# Mutating a minibinder against a clostridial ASCH domain

The binder covers a patch of loops, strands and short helices on an ASCH domain-containing protein from Clostridia, where hydrophobic side chains lie among charged ones. All structures and outcomes here come from comparing computer models, and none has been measured.

Target: MLHKMKLQEDPFERIKNGTKTVEFRLYDEKRRTIQIGDEIEFSKLPELQEKLLVKVIDLYKEESFEKLFKKVFVGEDKEKIIEKAKSMNRFYTPEQEKEYGVVGIKIEIIK

Starting binder, 80 residues: GKSPAEILKILLKELEESSKSQKELMAKQLYKEVAEAQGFSTDPPSPKKMRAFLERVIAEGDEKVLRRAIKVVLAVLAAD

A model of the two together, with the target as the first chain:
């Protein structure tokens, strides 16, 4: 199944160059349809002209970004993990995080 | 390159084409943040007035107001 999502420039470029392999989202209704083996087309914000096609190779489901980041950023300092998780409040409220949970979507670029 | 006003116009069109109820709630948040930046009342207007306000920001906003609005809309679109 093909899913369509949008990325800001920095995460888009980091996926493109291989330095980012996990995308982080609320596990909302839209994300709950994603299965391992599905494809995602990312469109680069703001112009939505440049696109990347990736395959979903794993899903990490957790109740909070803090727990998710502890699993993904193994060995990272605890206070840095808390800071990263708190920064997600620019996108998602704590109430949304609690209501939906969160997901790490591990991806691989399709060449 | 596109001007900030042109960028915001593209982004608002994309926002409007998504889930109506979610985007209406997020558009009210965008109004509130832009109004706070300008020192205006942050009481949300009707949905029709909200759209007119954002179109006026596109047409007449200074670069600082436009970039703040762009930042908010980018976060909303990236979260969807």
């Amino acid at each position: 199944m093909l899913h369509k999502m949008k990325l800001q420039e920095d995460p888009f470029e980091r996926i493109k160059n291989g330095t980012k392999t996990v995308e982080f989202r609320l596990y909302d209704e839209k994300r709950r349809t994603i299965q391992i083996g599905d494809e995602i087309e990312f469109s680069k914000l703001p112009e939505l002209q440049e696109k990347l096609l990736v395959k979903v190779i794993d899903l990490y489901k957790e109740e909070s970004f803090e727990k998710l980041f502890k699993k993904v950023f193994v060995g990272e300092d605890k206070e840095k993990i808390i800071e990263k998780a708190k920064s997600m409040n620019r996108f998602y409220t704590p109430e949304q995080e609690k209501e939906y949970g969160v997901v790490g979507i591990k991806i691989e670029i399709i060449k | 390159g596109k001007s900030p006003a042109e960028i915001l116009k593209i982004l608002l069109k994309e926002l409007e084409e998504s889930s109506k109820s979610q985007k209406e709630l997020m558009a009210k948040q965008l109004y509130k943040e832009v109004a706070e930046a300008q020192g205006f009342s942050t009481d949300p207007p009707s949905p029709k007035k909200m759209r007119a306000f954002l179109e006026r920001v596109i047409a007449e906003g200074d670069e600082k107001v436009l970039r703040r609005a762009i930042k908010v809309v980018l976060a909303v679109l990236a979260a969807d």

Each variant is built on the current lead, initially the starting binder, and compared with it. Target residues are labelled as such; all others are the binder's.

## L11R + A75Y

In helix 1, L11 rests on target P46; in helix 5, A75 meets target F91. Does L11R + A75Y improve predicted affinity?

Prediction: No, affinity is poorer, and the binder finds no reliable placement. Burying a charge or crowding the aromatic ring could each be responsible.

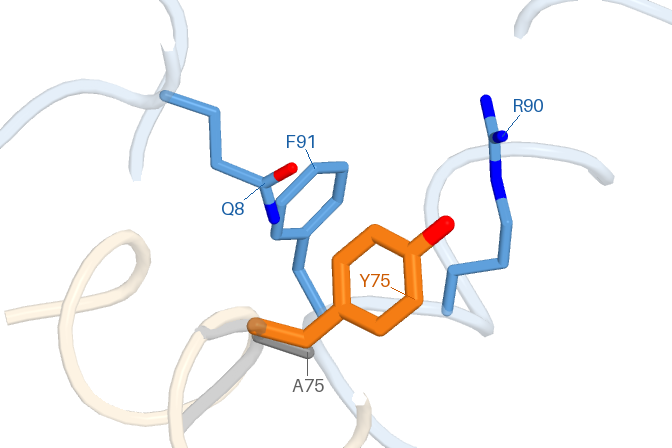
A75Y near target Q8, R90 and F91, with the old side chain gray, the new one orange and target residues blue. Throughout, dashed lines are the polar contacts of just the one model drawn; the text goes by what most predictions agree on, which may be fewer bonds.

## I10E

I10, in helix 1, only grazes target P46. Does I10E enhance modelled binding?

Prediction: No, binding is about the same, and the lead stays. E10 finds no lasting partner and some neighboring contacts lapse, suggesting that this position contributes little here.

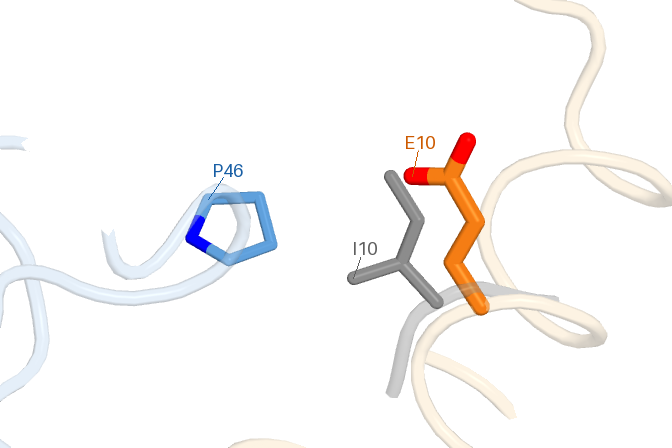
I10E beside target P46.

## E14Q + L74F + A75V

E14, in helix 1, lies against target K6 and L48, forming a salt bridge with the lysine. L74, in helix 5, contacts target Q8, L45 and P46, while A75 meets target F91. Which way would E14Q + L74F + A75V move binding?

Prediction: Downward, with no dependable pose. The lost charge and added bulk are both possible causes.

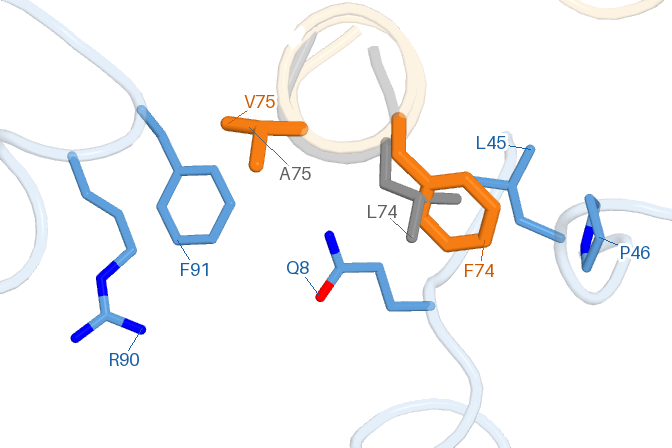
L74F and A75V with target Q8, L45, P46, R90 and F91.

## L11F + A79W + D80E

L11 rests on target P46. A79, ending helix 5, touches target Y92 and hydrogen-bonds through its backbone to target R31 and Y92; the backbone of D80 bonds to target K30 and R31. Does L11F + A79W + D80E retain, exceed or fall short of the lead's binding?

Prediction: It falls far short, and the model cannot place it with confidence. The new rings may be too large for their sites.

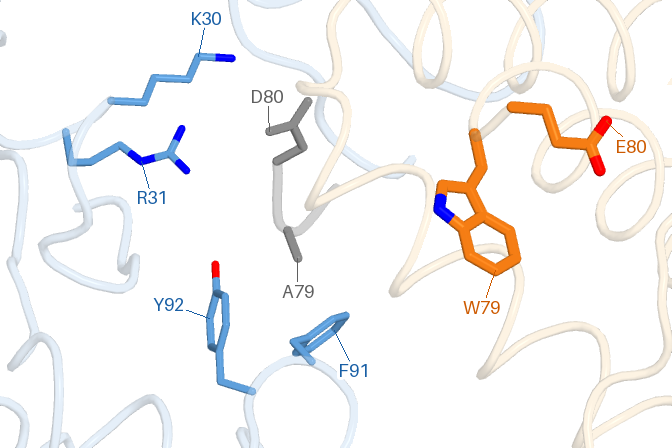
A79W and D80E, overlaid on the earlier pose, with target K30, R31, F91 and Y92.

## L11E

L11 makes a nonpolar contact with target P46. Does L11E tighten or loosen the modelled complex?

Prediction: It loosens it greatly, leaving no reliable pose. A proline ring probably offers a carboxylate nothing in return for shedding its water.

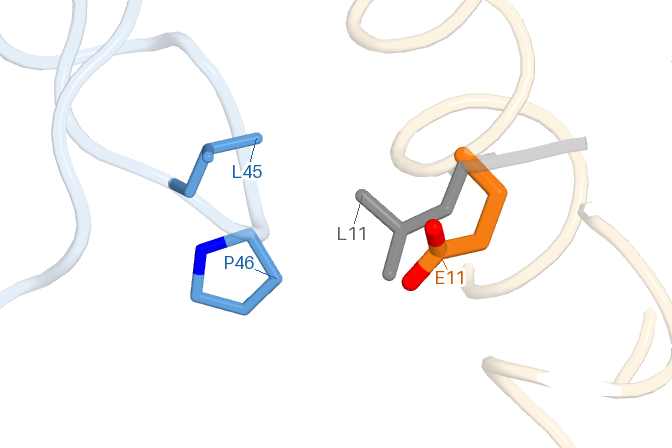
L11E, overlaid on the earlier pose, with target L45 and P46.

## A75E

A75 sits against target F91. Does A75E give better predicted affinity?

Prediction: Yes, and this variant becomes the current lead. E75 still touches target F91, while I10 reaches target E47 and D80 forms a salt bridge with target K30. Glutamate may suit a site beside target R90, although no direct pairing appears in this model.

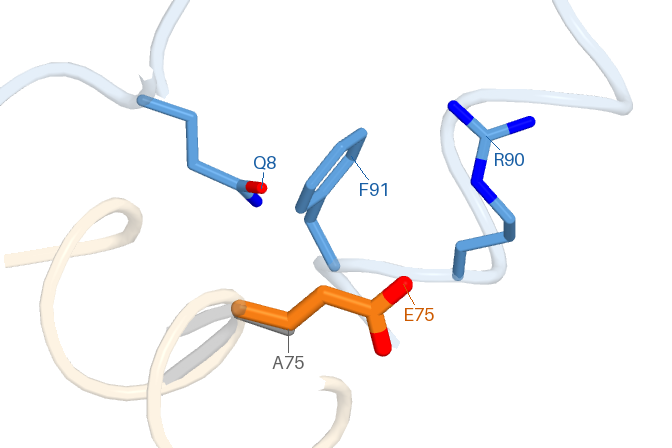
A75E with target Q8, R90 and F91.

## A79G

A79 touches target Y92 and bonds to it through the backbone. Does A79G enhance modelled binding?

Prediction: No, it reduces binding. The hydrogen bond survives, but the packing is gone. Alanine's methyl group probably helps both by meeting the ring and by steadying the helix end.

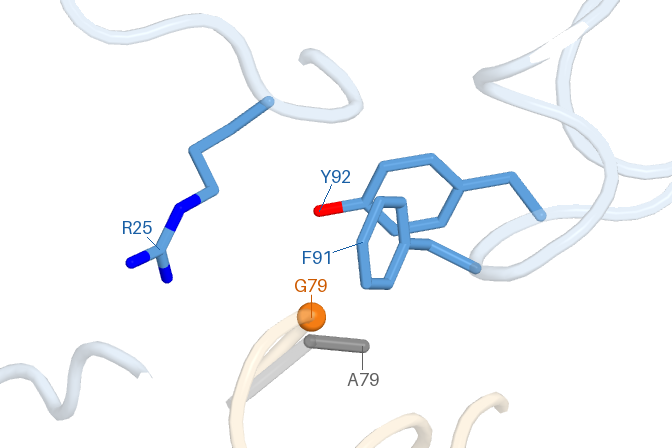
A79G with target R25, F91 and Y92.

## L74M

L74 nestles against target Q8, L45 and P46. If the lead acquires L74M, where would binding go?

Prediction: Probably nowhere, so the lead stays. M74 leaves target Q8 but keeps target L45 and P46, apparently standing in well for leucine.

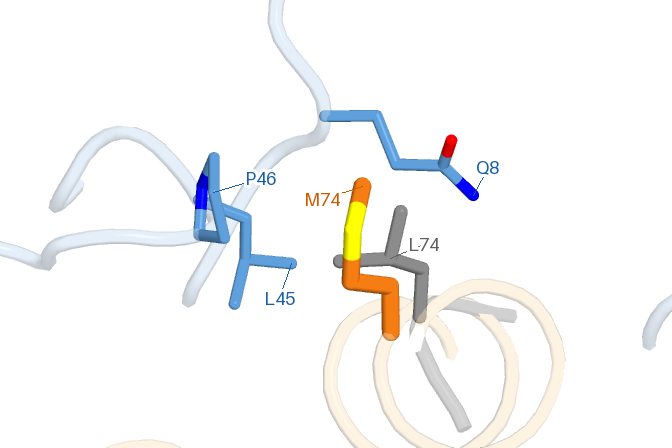
L74M with target Q8, L45 and P46.

## L30R + A78S

L30, in helix 3, has no regular target partner. A78, in helix 5, makes a backbone hydrogen bond to target R25. Does L30R + A78S retain, exceed or fall short of the lead's binding?

Prediction: It far exceeds it and becomes the current lead. S78 keeps the backbone bond and adds a hydrogen bond to target Q8. R30 has no stable contact in this model, but nearby K28 now bonds to the backbone of target R90 and F91. These bonds plausibly explain the gain, which cannot be assigned to either mutation alone.

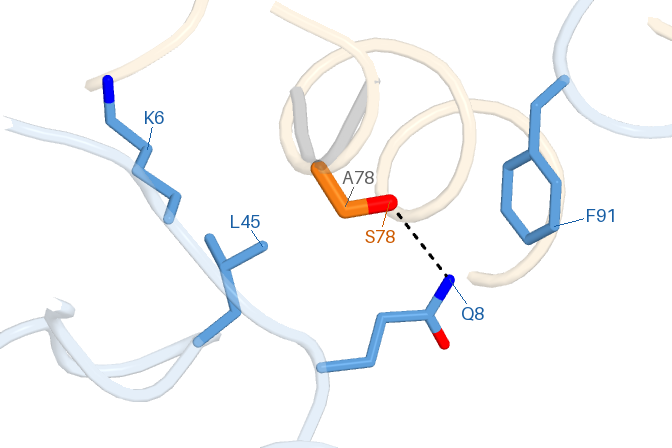
A78S with target K6, Q8, L45 and F91.

## E14N + E17A

E14 pairs with target K6 and touches target L48, whereas E17, further along helix 1, has no consistent partner. Does E14N + E17A tighten or loosen the modelled complex?

Prediction: It loosens it. N14 touches target L48 and bonds to the backbone of target P46, but that seems not to offset losing the salt bridge and K28's hydrogen bonds.

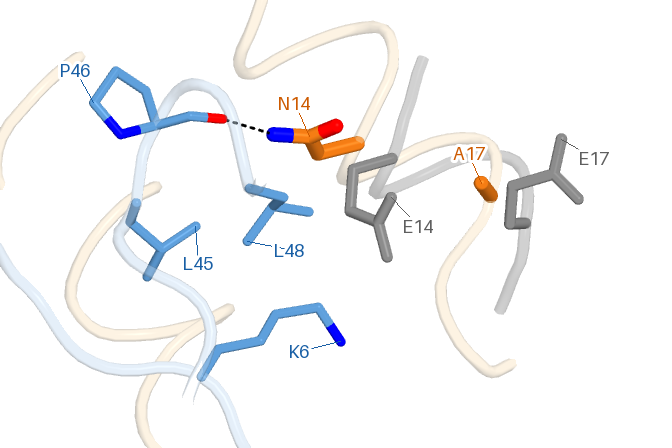
E14N and E17A with target K6, L45, P46 and L48.

## E14N

The lead still has E14 against target K6 and L48. Does E14N alone improve predicted affinity?

Prediction: No, affinity is much poorer. N14 bonds to the backbone of target P46 but reaches neither former partner, and K28 again loses its bonds. That new hydrogen bond appears insufficient by itself.

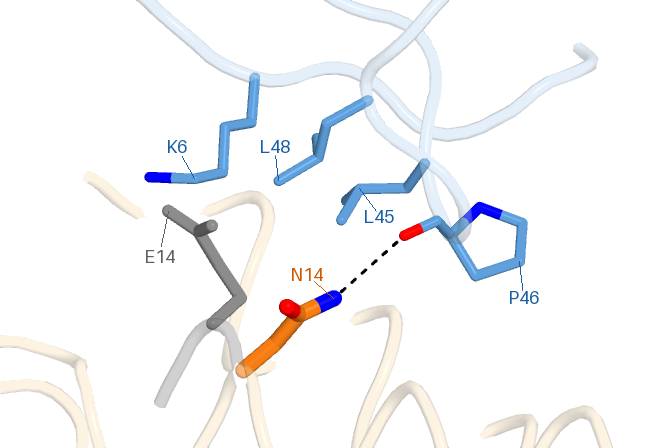
E14N with target K6, L45, P46 and L48.

## E24D + L77I + S78Q

E24, in helix 2, brushes target Q96. In helix 5, L77 leans on target L45, and S78 bonds to target Q8 and R25. Does E24D + L77I + S78Q enhance modelled binding?

Prediction: No, it reduces binding sharply. D24 loses touch with the target, I77 keeps its partner, and Q78 extends to target L7 and the backbone of target Q8. The longer residue may shift the binder, since E14 stops packing against target K6 and K28 releases target R90.

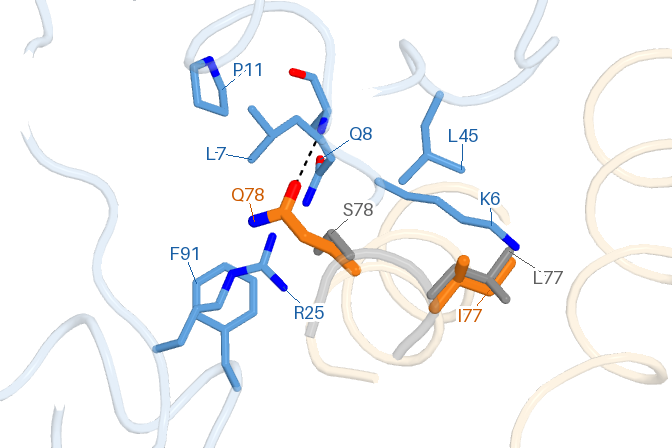
S78Q and L77I with target K6, L7, Q8, P11, R25, L45 and F91.

## L11P

L11 covers target P46 from within helix 1. Which way would L11P move binding?

Prediction: Steeply downward, with no trustworthy pose. Proline lacks a backbone NH and probably disrupts the helix while also removing leucine's contact.

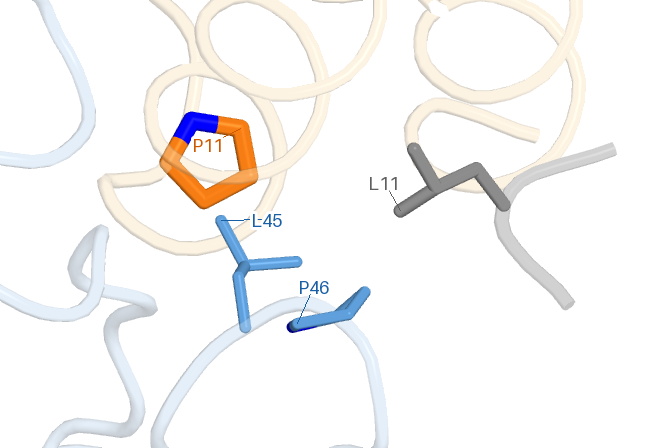
L11P, overlaid on the earlier pose, with target L45 and P46.

## E14H + R56K + A69V

E14 contacts target K6 and L48. R56 in helix 4 and A69 in helix 5 have no lasting target contacts. Does E14H + R56K + A69V retain, exceed or fall short of the lead's binding?

Prediction: It exceeds it and becomes the current lead, although S78 loses its bond to target Q8. H14 touches target L48 and bonds to the backbone of target P46, while K2 forms a salt bridge with target E47. Asparagine made similar contacts without benefit, so histidine's ring may fit better, or K56 and V69 may help indirectly from outside the interface.

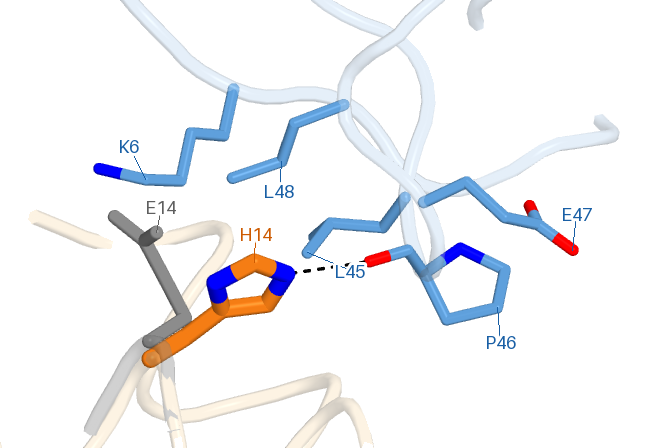
E14H with target K6, L45, P46, E47 and L48.

## K28I + L77W + S78T

From a loop, K28 bonds to the backbone of target R90 and F91. L77 meets target L45, and the backbone of S78 bonds to target R25. Does K28I + L77W + S78T tighten or loosen the modelled complex?

Prediction: It loosens it greatly, and no convincing pose remains. Isoleucine cannot supply lysine's hydrogen bonds, and the other mutations may crowd helix 5.

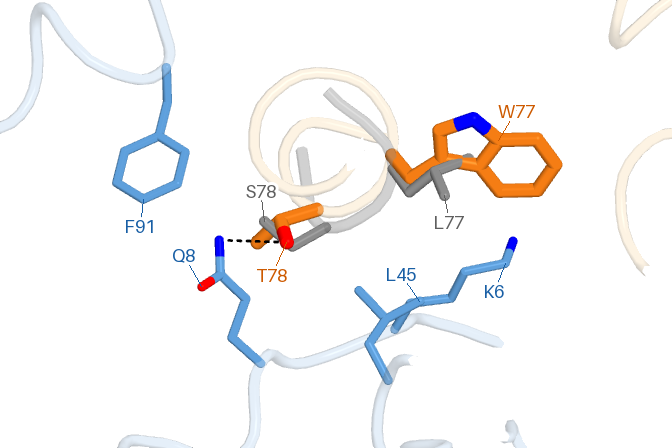
S78T and L77W with target K6, Q8, L45 and F91.

## L74I

L74 now touches target Q8 and L45. Does L74I give better predicted affinity?

Prediction: No, affinity is poorer. I74 keeps only target Q8. Leucine and methionine both reach target L45, which suggests that this contact matters and that isoleucine's branching hinders it.

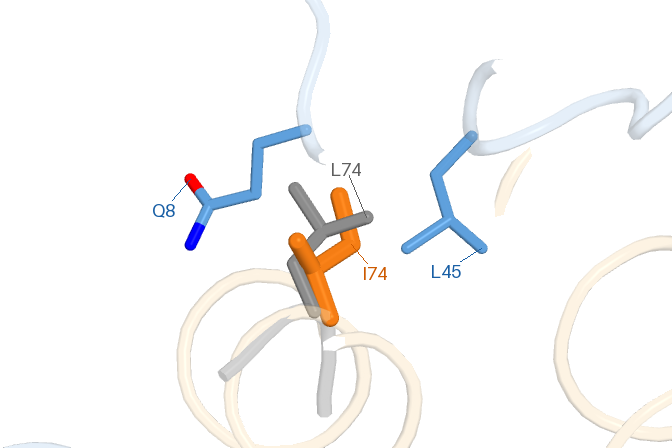
L74I with target Q8 and L45.

## H14D

H14 lies against target L48 and bonds to the backbone of target P46. Does H14D enhance modelled binding?

Prediction: No, it reduces binding. D14 keeps target L48, but it cannot donate the hydrogen bond and seems too short to restore glutamate's salt bridge with target K6.

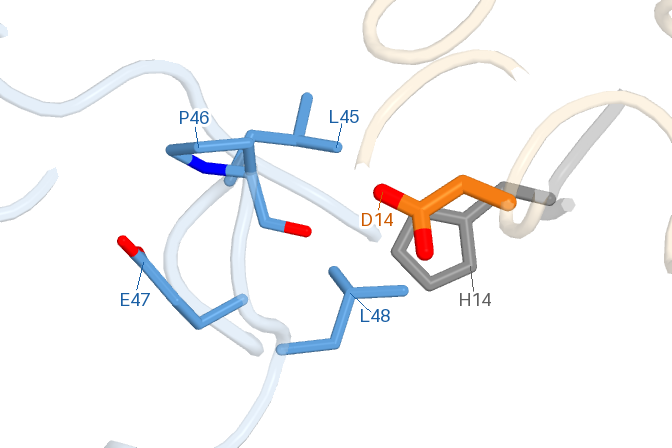
H14D with target L45, P46, E47 and L48.

## E75K + L77M + A79N

E75 touches target F91 and now forms a salt bridge with target R90. L77 meets target L45, while A79 touches target Y92 and bonds through its backbone to target R31. Where would E75K + L77M + A79N take binding?

Prediction: Far downward. K75 only skims target Q8 and R90, M77 keeps its partner, and N79 loses the tyrosine contact. R30 also loses a bond that it makes in the lead to the backbone of target R90. Charge reversal beside that arginine is a likely contributor.

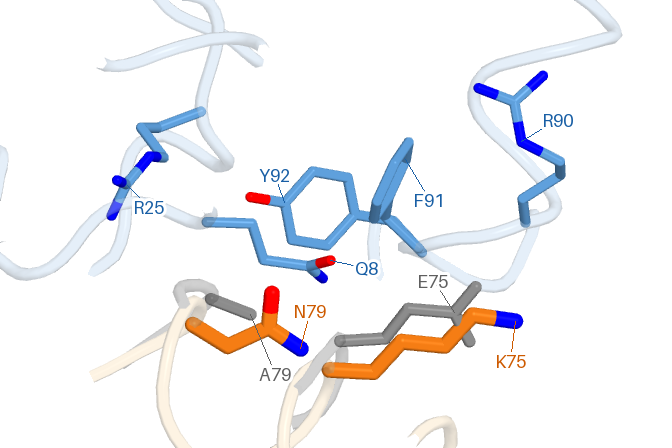
A79N and E75K with target Q8, R25, R90, F91 and Y92.

## H14K + K28N + S78A

H14 engages target P46 and L48, K28 bonds to target R90 and F91, and S78 bonds to target R25. Does H14K + K28N + S78A retain, exceed or fall short of the lead's binding?

Prediction: It falls far short. A78 keeps the backbone bond, but K14 retains only target L48 and N28 disengages. The lost hydrogen bonds probably contribute.

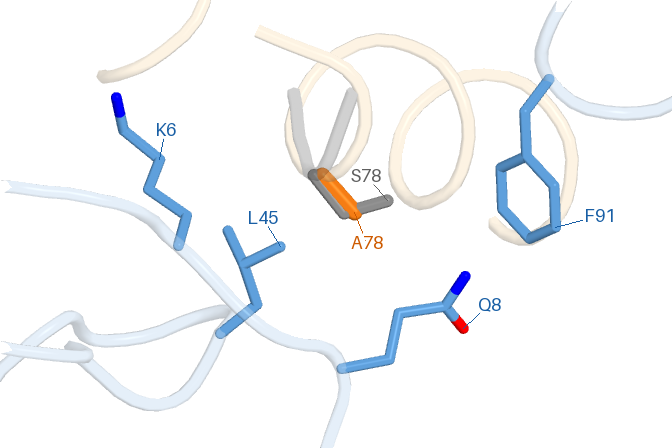
S78A with target K6, Q8, L45 and F91.

## What the target wants

The best design carries E14H + L30R + R56K + A69V + A75E + A78S. It has a confidently modelled interface and is predicted to bind far better than the starting binder.

Final binder: GKSPAEILKILLKHLEESSKSQKELMAKQRYKEVAEAQGFSTDPPSPKKMRAFLEKVIAEGDEKVLRRVIKVVLEVLSAD

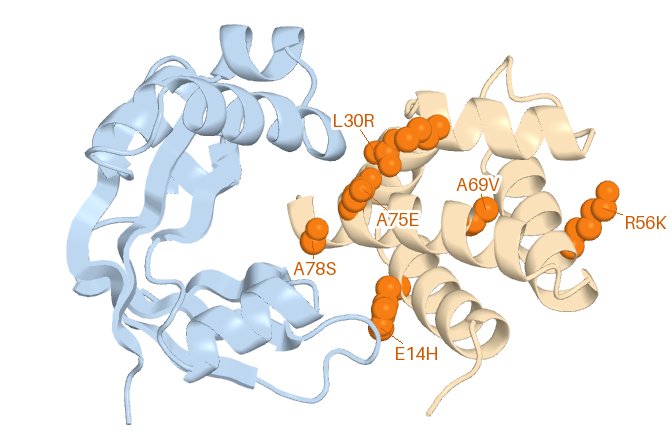
The final complex, with the target pale blue, the binder pale orange and side chains that differ from the start as orange spheres.

The predictions favor hydrophobic cover for target L45 and P46, supplied by I7, I10, L11, L74 and L77. Every variant replacing L11 loses a reliable pose, whereas position 74 accepts leucine or methionine. At the rim, H14 combines packing with a hydrogen bond, and K2 pairs with target E47.

Around target R90 and F91, they favor acidic E75 and long hydrogen-bond donors, K28 and R30, that reach the target's backbone. Small residues suit the end of helix 5, where S78 and A79 bond through their backbones to target R25 and R31, and the alanine meets target Y92.

The models argue against charge or proline at position 11, asparagine or aspartate at 14, isoleucine at 74 and glycine at 79. Replacing K28, putting lysine at 75 and adding aromatic bulk along helix 5 also look unfavorable, though these appear only alongside other mutations.